A site that mixes exposed hydrophobic side chains with charged ones poses a chemical problem: a binder has to cover the greasy parts without leaving polar groups stranded away from water. The target here, a putative bacterial transcriptional regulator, offers such a surface to a 91-residue helical minibinder. All structures and changes in binding below come from computation, with nothing measured.

Target sequence: MTVNTRMVKPSLERGPGPQTEGYVISEAARLCGLSVHQIRTYLDMRLVYACSTTQAGFRLFDDSCLERLKLICSCREAGLGLPEITEFIQALDSGDERQCRAVERQIQHTIGVKRAALNRCTQALTKAAHGVKLSALKGP

Starting binder: GPITRQDLIDMFRNLSRDPEGFEEAMRLVDEERFEEAFRILERIIRRVPMSDRERRRLLRILRQIGRDEFLFLDAMDVLWDAYREARRRRQ

Predicted starting complex, target first:
């Protein structure tokens, strides 16, 4: 049964974990590895939405919101730009499966290009380090 | 006691009377400079016109919020959202 209690008990402190209607923004940030500022940015960009509020007005984020935030976080860590992420989020929200697959393929291609660049960087670093080692062995 | 919706409304109304100070506090929150942000908010509440009773009440609430970094962040989210909404309405 999906937890449908979207209300946090009235209290000074933030609500507890997964048995509440959701997480306050500071807890959502902690669970997703984001800052509160980052989550507010994604809210402003309409990439994510709070699911409800407490009686006092604290915004709440449910597990679906956290999944969305973690997706955004993963894409950003991989070096994807916000335009690419926004396009994918818009495709997901439209429910157009064909468009979602098309945008996913574009993103997967971009990831592939970045992976190749990282491999080249690793090889270049190894080569540079060997150059220093050889120079040190030969002396000035 | 627990922070109520009215507490946050009253806090917002008074903090927004110094919009430059409030915006600076929010920039500091975004930079994770929470103690500096809190000092600005406290200074605003000490300076804007209100009764001594209301000032003491709001300072107690502000200090409650400031005792816990996560509660502080949660409260600032509500206050900032209200501030942005109020600015939108003036346009």
């Amino acid at each position: 049964m999906t937890v449908n209690t979207r209300m946090v008990k009235p209290s000074l402190e933030r609500g507890p974990g997964p048995q509440t209607e959701g997480y306050v923004i500071s807890e959502a940030a902690r669970l997703c590895g984001l800052s509160v500022h980052q989550i507010r940015t994604y809210l402003d960009m309409r990439l994510v939405y709070a699911c409800s509020t407490t009686q006092a007005g604290f915004r709440l984020f449910d597990d679906s919101c956290l999944e969305r935030l973690k997706l955004i976080c993963s894409c950003r860590e991989a070096g994807l730009g916000l335009p690419e992420i926004t396009e994918f989020i818009q495709a997901l929200d439209s429910g157009d499966e064909r468009q979602c697959r098309a945008v996913e393929r574009q993103i997967q291609h971009t990831i592939g290009v970045k992976r190749a660049a990282l491999n080249r960087c690793t090889q270049a670093l190894t080569k540079a380090a060997h150059g220093v080692k050889l120079s040190a062995l030969k002396g000035p | 006691g627990p922070i109520t919706r009215q507490d946050l409304i009253d806090m917002f109304r008074n903090l927004s009377r110094d919009p430059e100070g409030f915006e600076e506090a929010m920039r500091l929150v975004d930079e994770e400079r929470f103690e500096e942000a809190f000092r600005i908010l406290e200074r605003i509440i000490r300076r804007v016109p209100m009764s001594d009773r209301e000032r003491r009440r709001l300072l107690r609430i502000l200090r409650q919020i400031g005792r816990d970094e996560f509660l502080f962040l949660d409260a600032m989210d509500v206050l900032w959202d209200a501030y942005r909404e109020a600015r939108r309405r003036r346009q």

In the starting model, binder helix 5 lies across the site, meeting target V24, I25, S26, V36 and F58 and forming salt bridges with target D44 and R59. Helix 1 reaches target Q55, A56 and F58, while helix 2 meets target H37 and R40. Each candidate edits the incumbent, the best binder so far.

What does L71R, early in helix 5, do to binding?

Prediction: The modelled interface is essentially unchanged. Binder L71 only grazes target F58, and arginine finds no lasting partner, which suggests a peripheral position where a charge can stay in water. The starting design remains the incumbent.

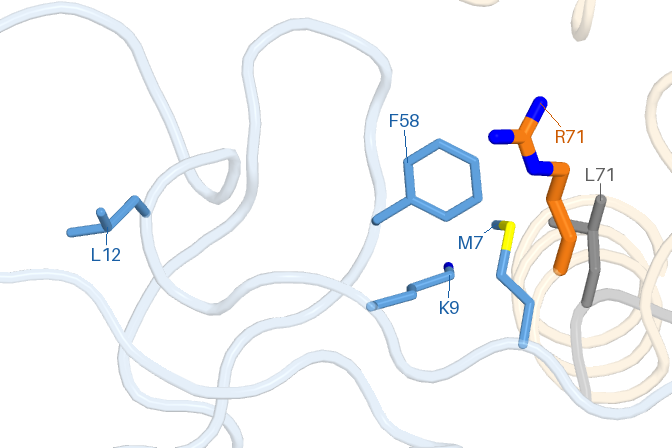
L71R with target M7, K9, L12 and F58; in close-ups the old side chain is gray, the new one orange and target residues blue. Only one of the repeated predictions is pictured each time, with dashes for its possible hydrogen bonds; only those that persist from model to model count as bonds in the text.

How does G1S/L8E fare, editing the N-terminus and helix 1?

Prediction: The pair is predicted to weaken binding and is dropped. Binder G1 has no stable contact, but L8 rests against target F58, and the edited binder cannot be placed reliably. Putting a carboxylate against an aromatic ring is a plausible cost, though neither edit is tested alone.

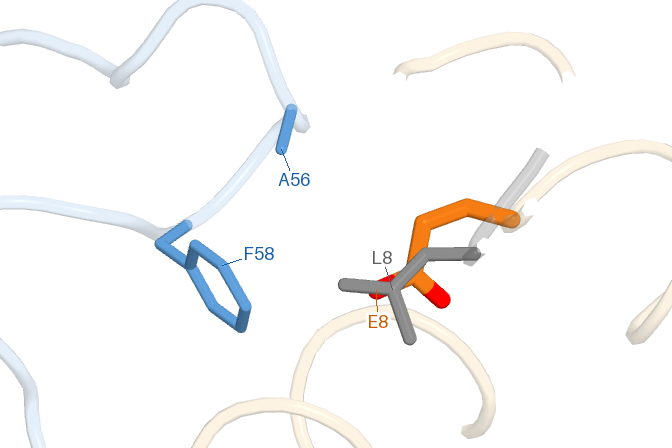
L8E beside target A56 and F58.

What about I3A, in the binder's opening loop?

Prediction: This edit is strongly disfavored by the calculation. Binder I3 merely brushes target A56, yet with alanine no dependable binding arrangement emerges. So faint a contact does not explain the loss; the larger side chain may support the binder's own structure. Isoleucine stays.

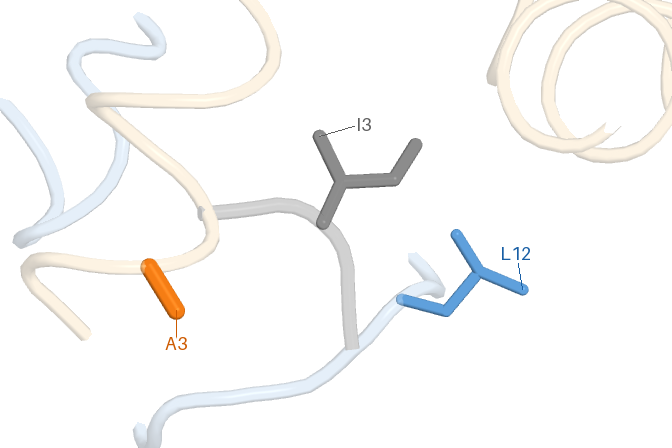
I3A overlaid on the incumbent's pose, with target L12.

What happens with Q64R/D77F, in helices 4 and 5?

Prediction: The modelled interface deteriorates sharply, and the incumbent stands. Binder Q64 has no regular partner on the target, whereas D77 lies against target I25 and forms a salt bridge with target R59. The candidate's placement is uncertain, but phenylalanine cannot supply that charge pairing, making it the likelier culprit.

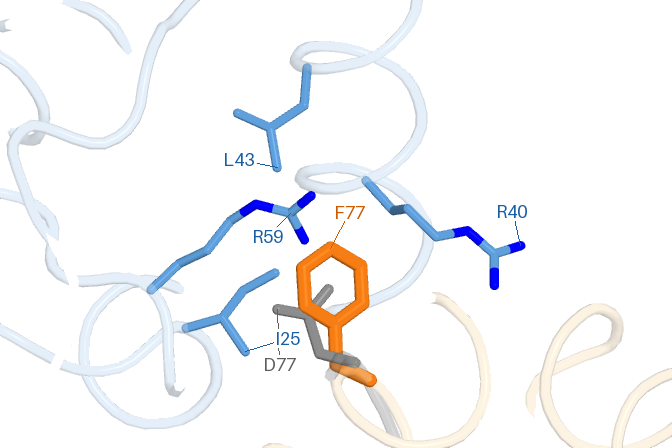
D77F among target I25, R40, L43 and R59.

How does the site respond to L73F in helix 5?

Prediction: The edit is predicted to impair binding severely. Binder L73 fits against target S26 and V36, and the phenylalanine version finds no convincing fit. Both residues are hydrophobic, so shape is the probable issue: a rigid ring may need more room than this spot offers. Leucine is retained.

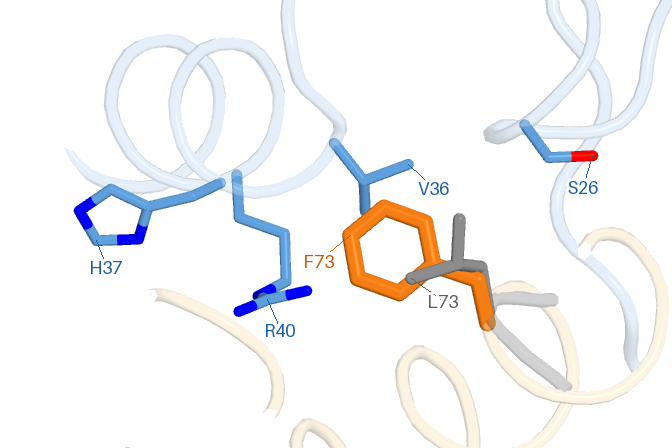
L73F overlaid on the incumbent's pose, with target S26, V36, H37 and R40.

And V78I, farther along the same helix?

Prediction: The calculation strongly disfavors it, so valine stays. Binder V78 sits against target F58, and with isoleucine the complex is poorly defined. The edit adds just one methylene group, which suggests that the packing here has very little slack.

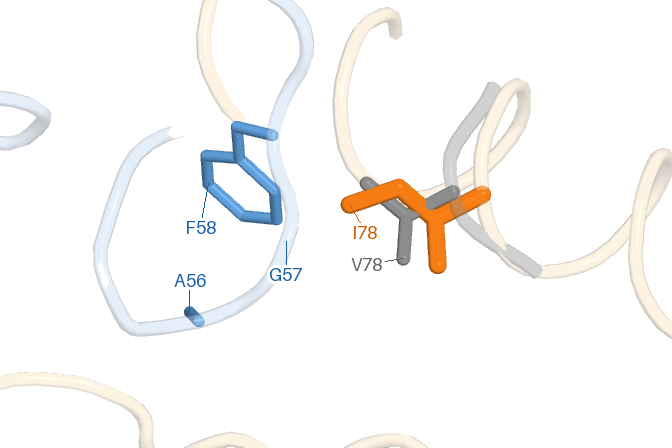
V78I with target A56, G57 and F58.

What does D77W do on its own in helix 5?

Prediction: It is predicted to weaken binding greatly and is discarded. Tryptophan replaces the aspartate that touches target I25 and pairs with target R59, leaving no trustworthy pose. Both aromatic replacements at this position are consistent with a need for negative charge, a compact side chain, or both.

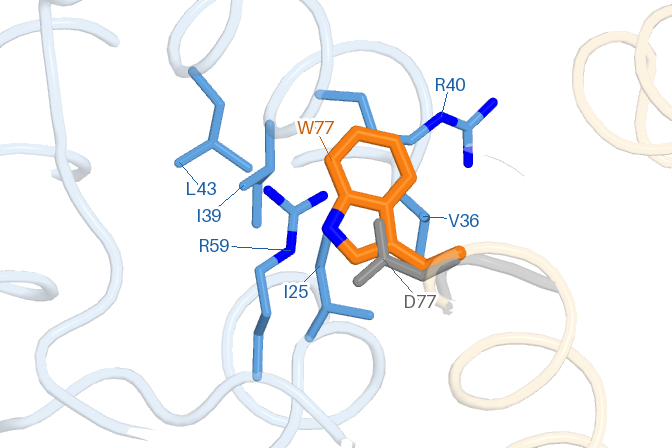
D77W overlaid on the incumbent's pose, with target residues including I25, R40 and R59.

What follows from D74L/R84L, which places two leucines in helix 5?

Prediction: The modelled interface deteriorates badly, and neither edit is kept. Binder D74 nestles against target V24 and F58 and hydrogen bonds to the backbone and side chain of target S26. Binder R84 forms a salt bridge with target D44. Leucine side chains can make none of these polar links, which may explain why the candidate has no clear pose, although the cost cannot be divided between the edits.

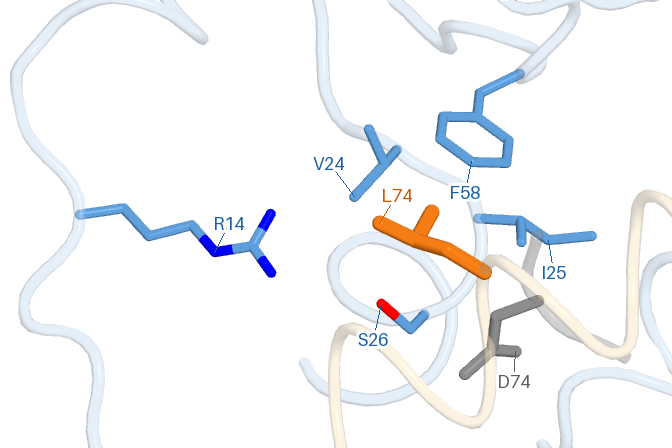
D74L with target R14, V24, I25, S26 and F58.

How does F70L/A75K, also in helix 5, compare?

Prediction: This candidate is predicted to impair binding and is set aside. Binder F70 leans on target S26 and hydrogen bonds to it through its own backbone, while binder A75 skims target F58. The new contacts cannot be read reliably. Leucine keeps the backbone groups, so the loss of the ring or the arrival of a long, charged lysine could be responsible.

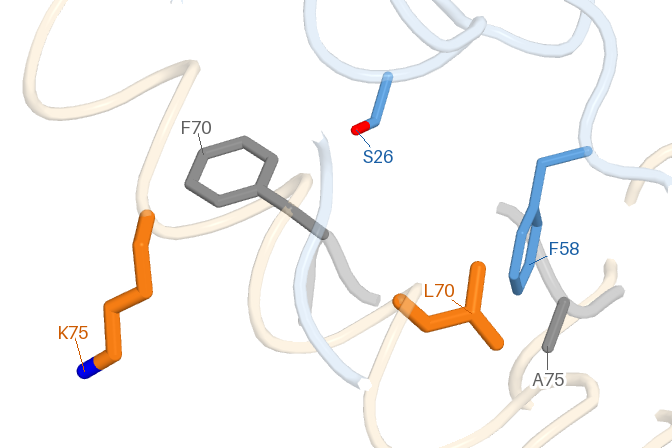
F70L/A75K overlaid on the incumbent's pose, with target S26 and F58.

What comes of I3L/F38L, in the opening loop and helix 3?

Prediction: The pair is predicted to strengthen binding, and both edits enter the incumbent. Where binder I3 lightly touches target A56, L3 also brushes target F58. Binder residue 38 makes no persistent contact in either form. These small differences do not account for the gain, and neither edit can claim it alone.

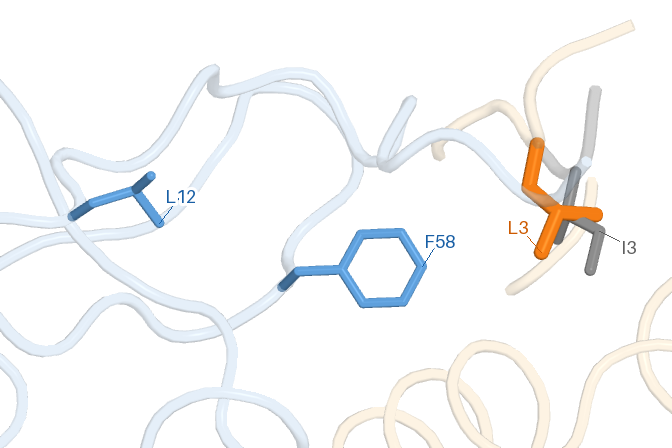
I3L with target L12 and F58.

What is the effect of A75L in helix 5?

Prediction: The modelled interface deteriorates, so alanine stays. Leucine turns a glancing contact with target F58 into real packing, but the binder shifts and its R5 no longer lies against target A56. Extra bulk seems to gain a local contact at the expense of the overall fit.

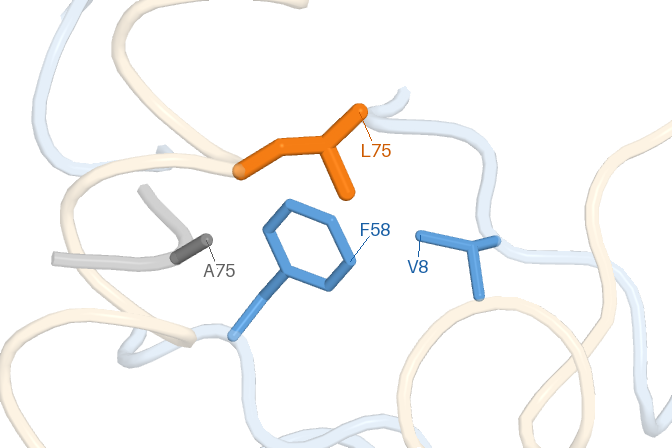
A75L with target V8 and F58.

Where does E69M/D74E, in helix 5, leave the design?

Prediction: It is heavily disfavored by the calculation and goes no further. Binder E69 has no settled contact in the incumbent, while D74 touches target V24 and F58 and hydrogen bonds to target S26. The candidate cannot be positioned with confidence. Glutamate keeps the charge but carries it farther out, so position 74 may require aspartate's exact reach, though E69M could contribute.

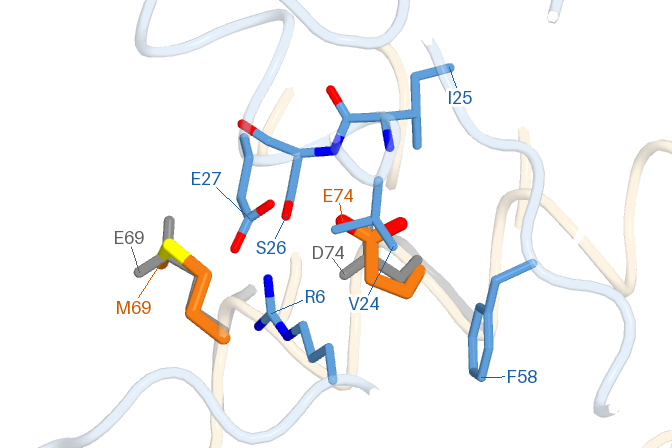
E69M/D74E overlaid on the incumbent's pose, with target residues including V24, S26 and F58.

What about D81E, later in helix 5?

Prediction: The modelled interface improves, and D81E is carried forward. Binder D81 scarcely reaches target R59, whereas the longer glutamate lies along it and forms a salt bridge. The binder moves, bringing its L8 against target A56 and its V78 against target G57. E81 also comes near the like charge of target D44, a cost that the gains apparently outweigh.

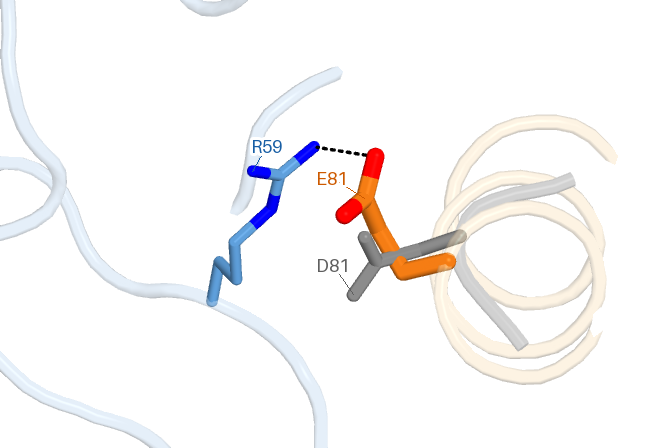
D81E with target R59.

How does A75D in helix 5 turn out?

Prediction: The edit is predicted to weaken binding drastically and is rejected. Alanine's light touch on target F58 gives way to a complex with no reliable geometry. A carboxylate may be costly to strip of water beside that ring. Since leucine and the lysine-containing pair also lose, small size appears to matter here too.

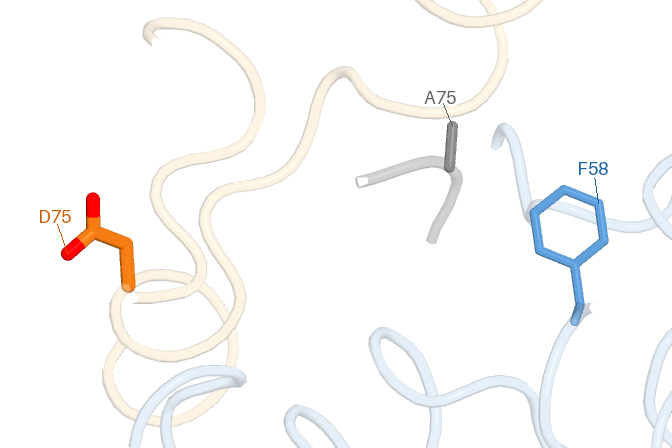
A75D overlaid on the incumbent's pose, with target F58.

What does L8P/D68S do, in helix 1 and the loop before helix 5?

Prediction: The modelled interface deteriorates steeply, leaving the incumbent in place. Binder L8 covers target A56 and F58, D68 has no consistent contact, and the candidate's pose is unresolved. Proline lacks the backbone NH that a helix uses for hydrogen bonding, so it may disturb helix 1 along with its packing, but its effect is not isolated.

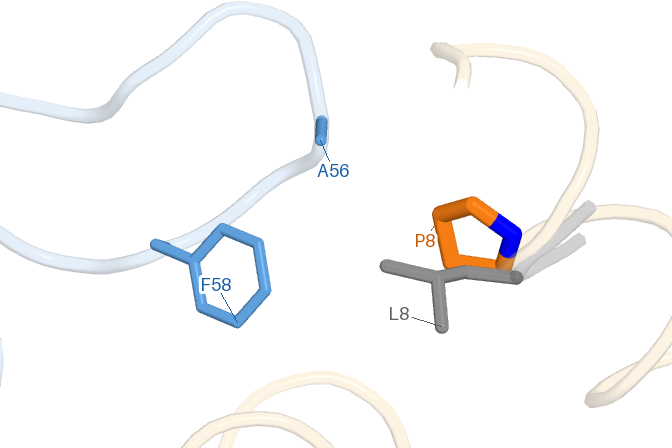
L8P with target A56 and F58.

And L8F, at the same helix 1 position?

Prediction: This edit is predicted to improve binding and joins the incumbent. Phenylalanine keeps leucine's partners, target A56 and F58. As the pose adjusts, binder R5 regains a hydrogen bond to the backbone of target Q55, and binder E69 meets target K9. A broad nonpolar ring plausibly suits this patch, offering a surface that neither glutamate nor proline provides.

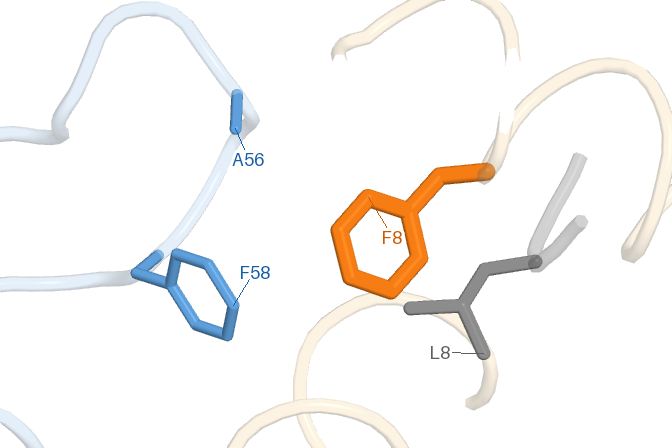
L8F with target A56 and F58.

What results from L3I/Q64R, in the opening loop and helix 4?

Prediction: Binding is predicted to stay about the same, so the incumbent is kept. Restoring isoleucine preserves a faint contact with target A56 but gives up the one with target F58, and binder residue 64 has no steady partner either way. The binder shifts, its R5 losing the hydrogen bond to target Q55 and its E69 leaving target K9, which suggests that those contacts are not decisive.

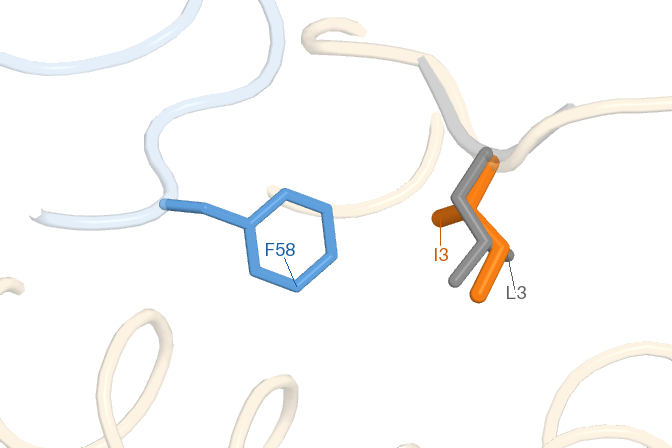
L3I with target F58.

The best design overall carries I3L/L8F/F38L/D81E. Its interface is modelled with confidence, and it is predicted to bind far better than the start.

Final binder: GPLTRQDFIDMFRNLSRDPEGFEEAMRLVDEERFEEALRILERIIRRVPMSDRERRRLLRILRQIGRDEFLFLDAMDVLWEAYREARRRRQ

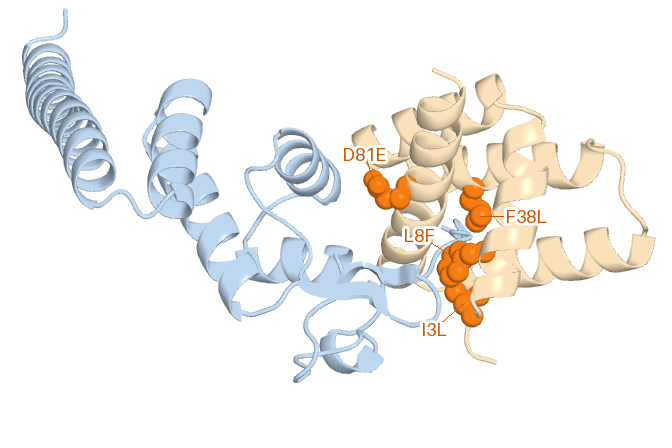
The final complex, with the target pale blue, the binder pale orange and side chains that differ from the start as orange spheres.

For this target, the predictions favor a binder whose helix 5 combines well-placed charges with closely fitted nonpolar groups. The preferred acids are aspartate at binder position 74, hydrogen bonding to target S26, and aspartate at 77 with glutamate at 81, both pairing with target R59. Binder R84 and D30 add salt bridges to target D44 and R40, respectively. In the final model, binder F34, E35, D68, E69, F70 and F72 also engage the target's N-terminal stretch, though none of these is tested alone.

Around target F58, the preferred size depends on the binder position: phenylalanine at 8, alanine at 75 and valine at 78. Leucine suits position 73, against target V36, and position 3 does better with leucine or isoleucine than with alanine. The calculations argue against extra bulk at 73, 75 or 78, aromatics at 77 and a charge at 75. Less directly, from paired edits, they also discourage replacing D74 or putting glutamate or proline at 8.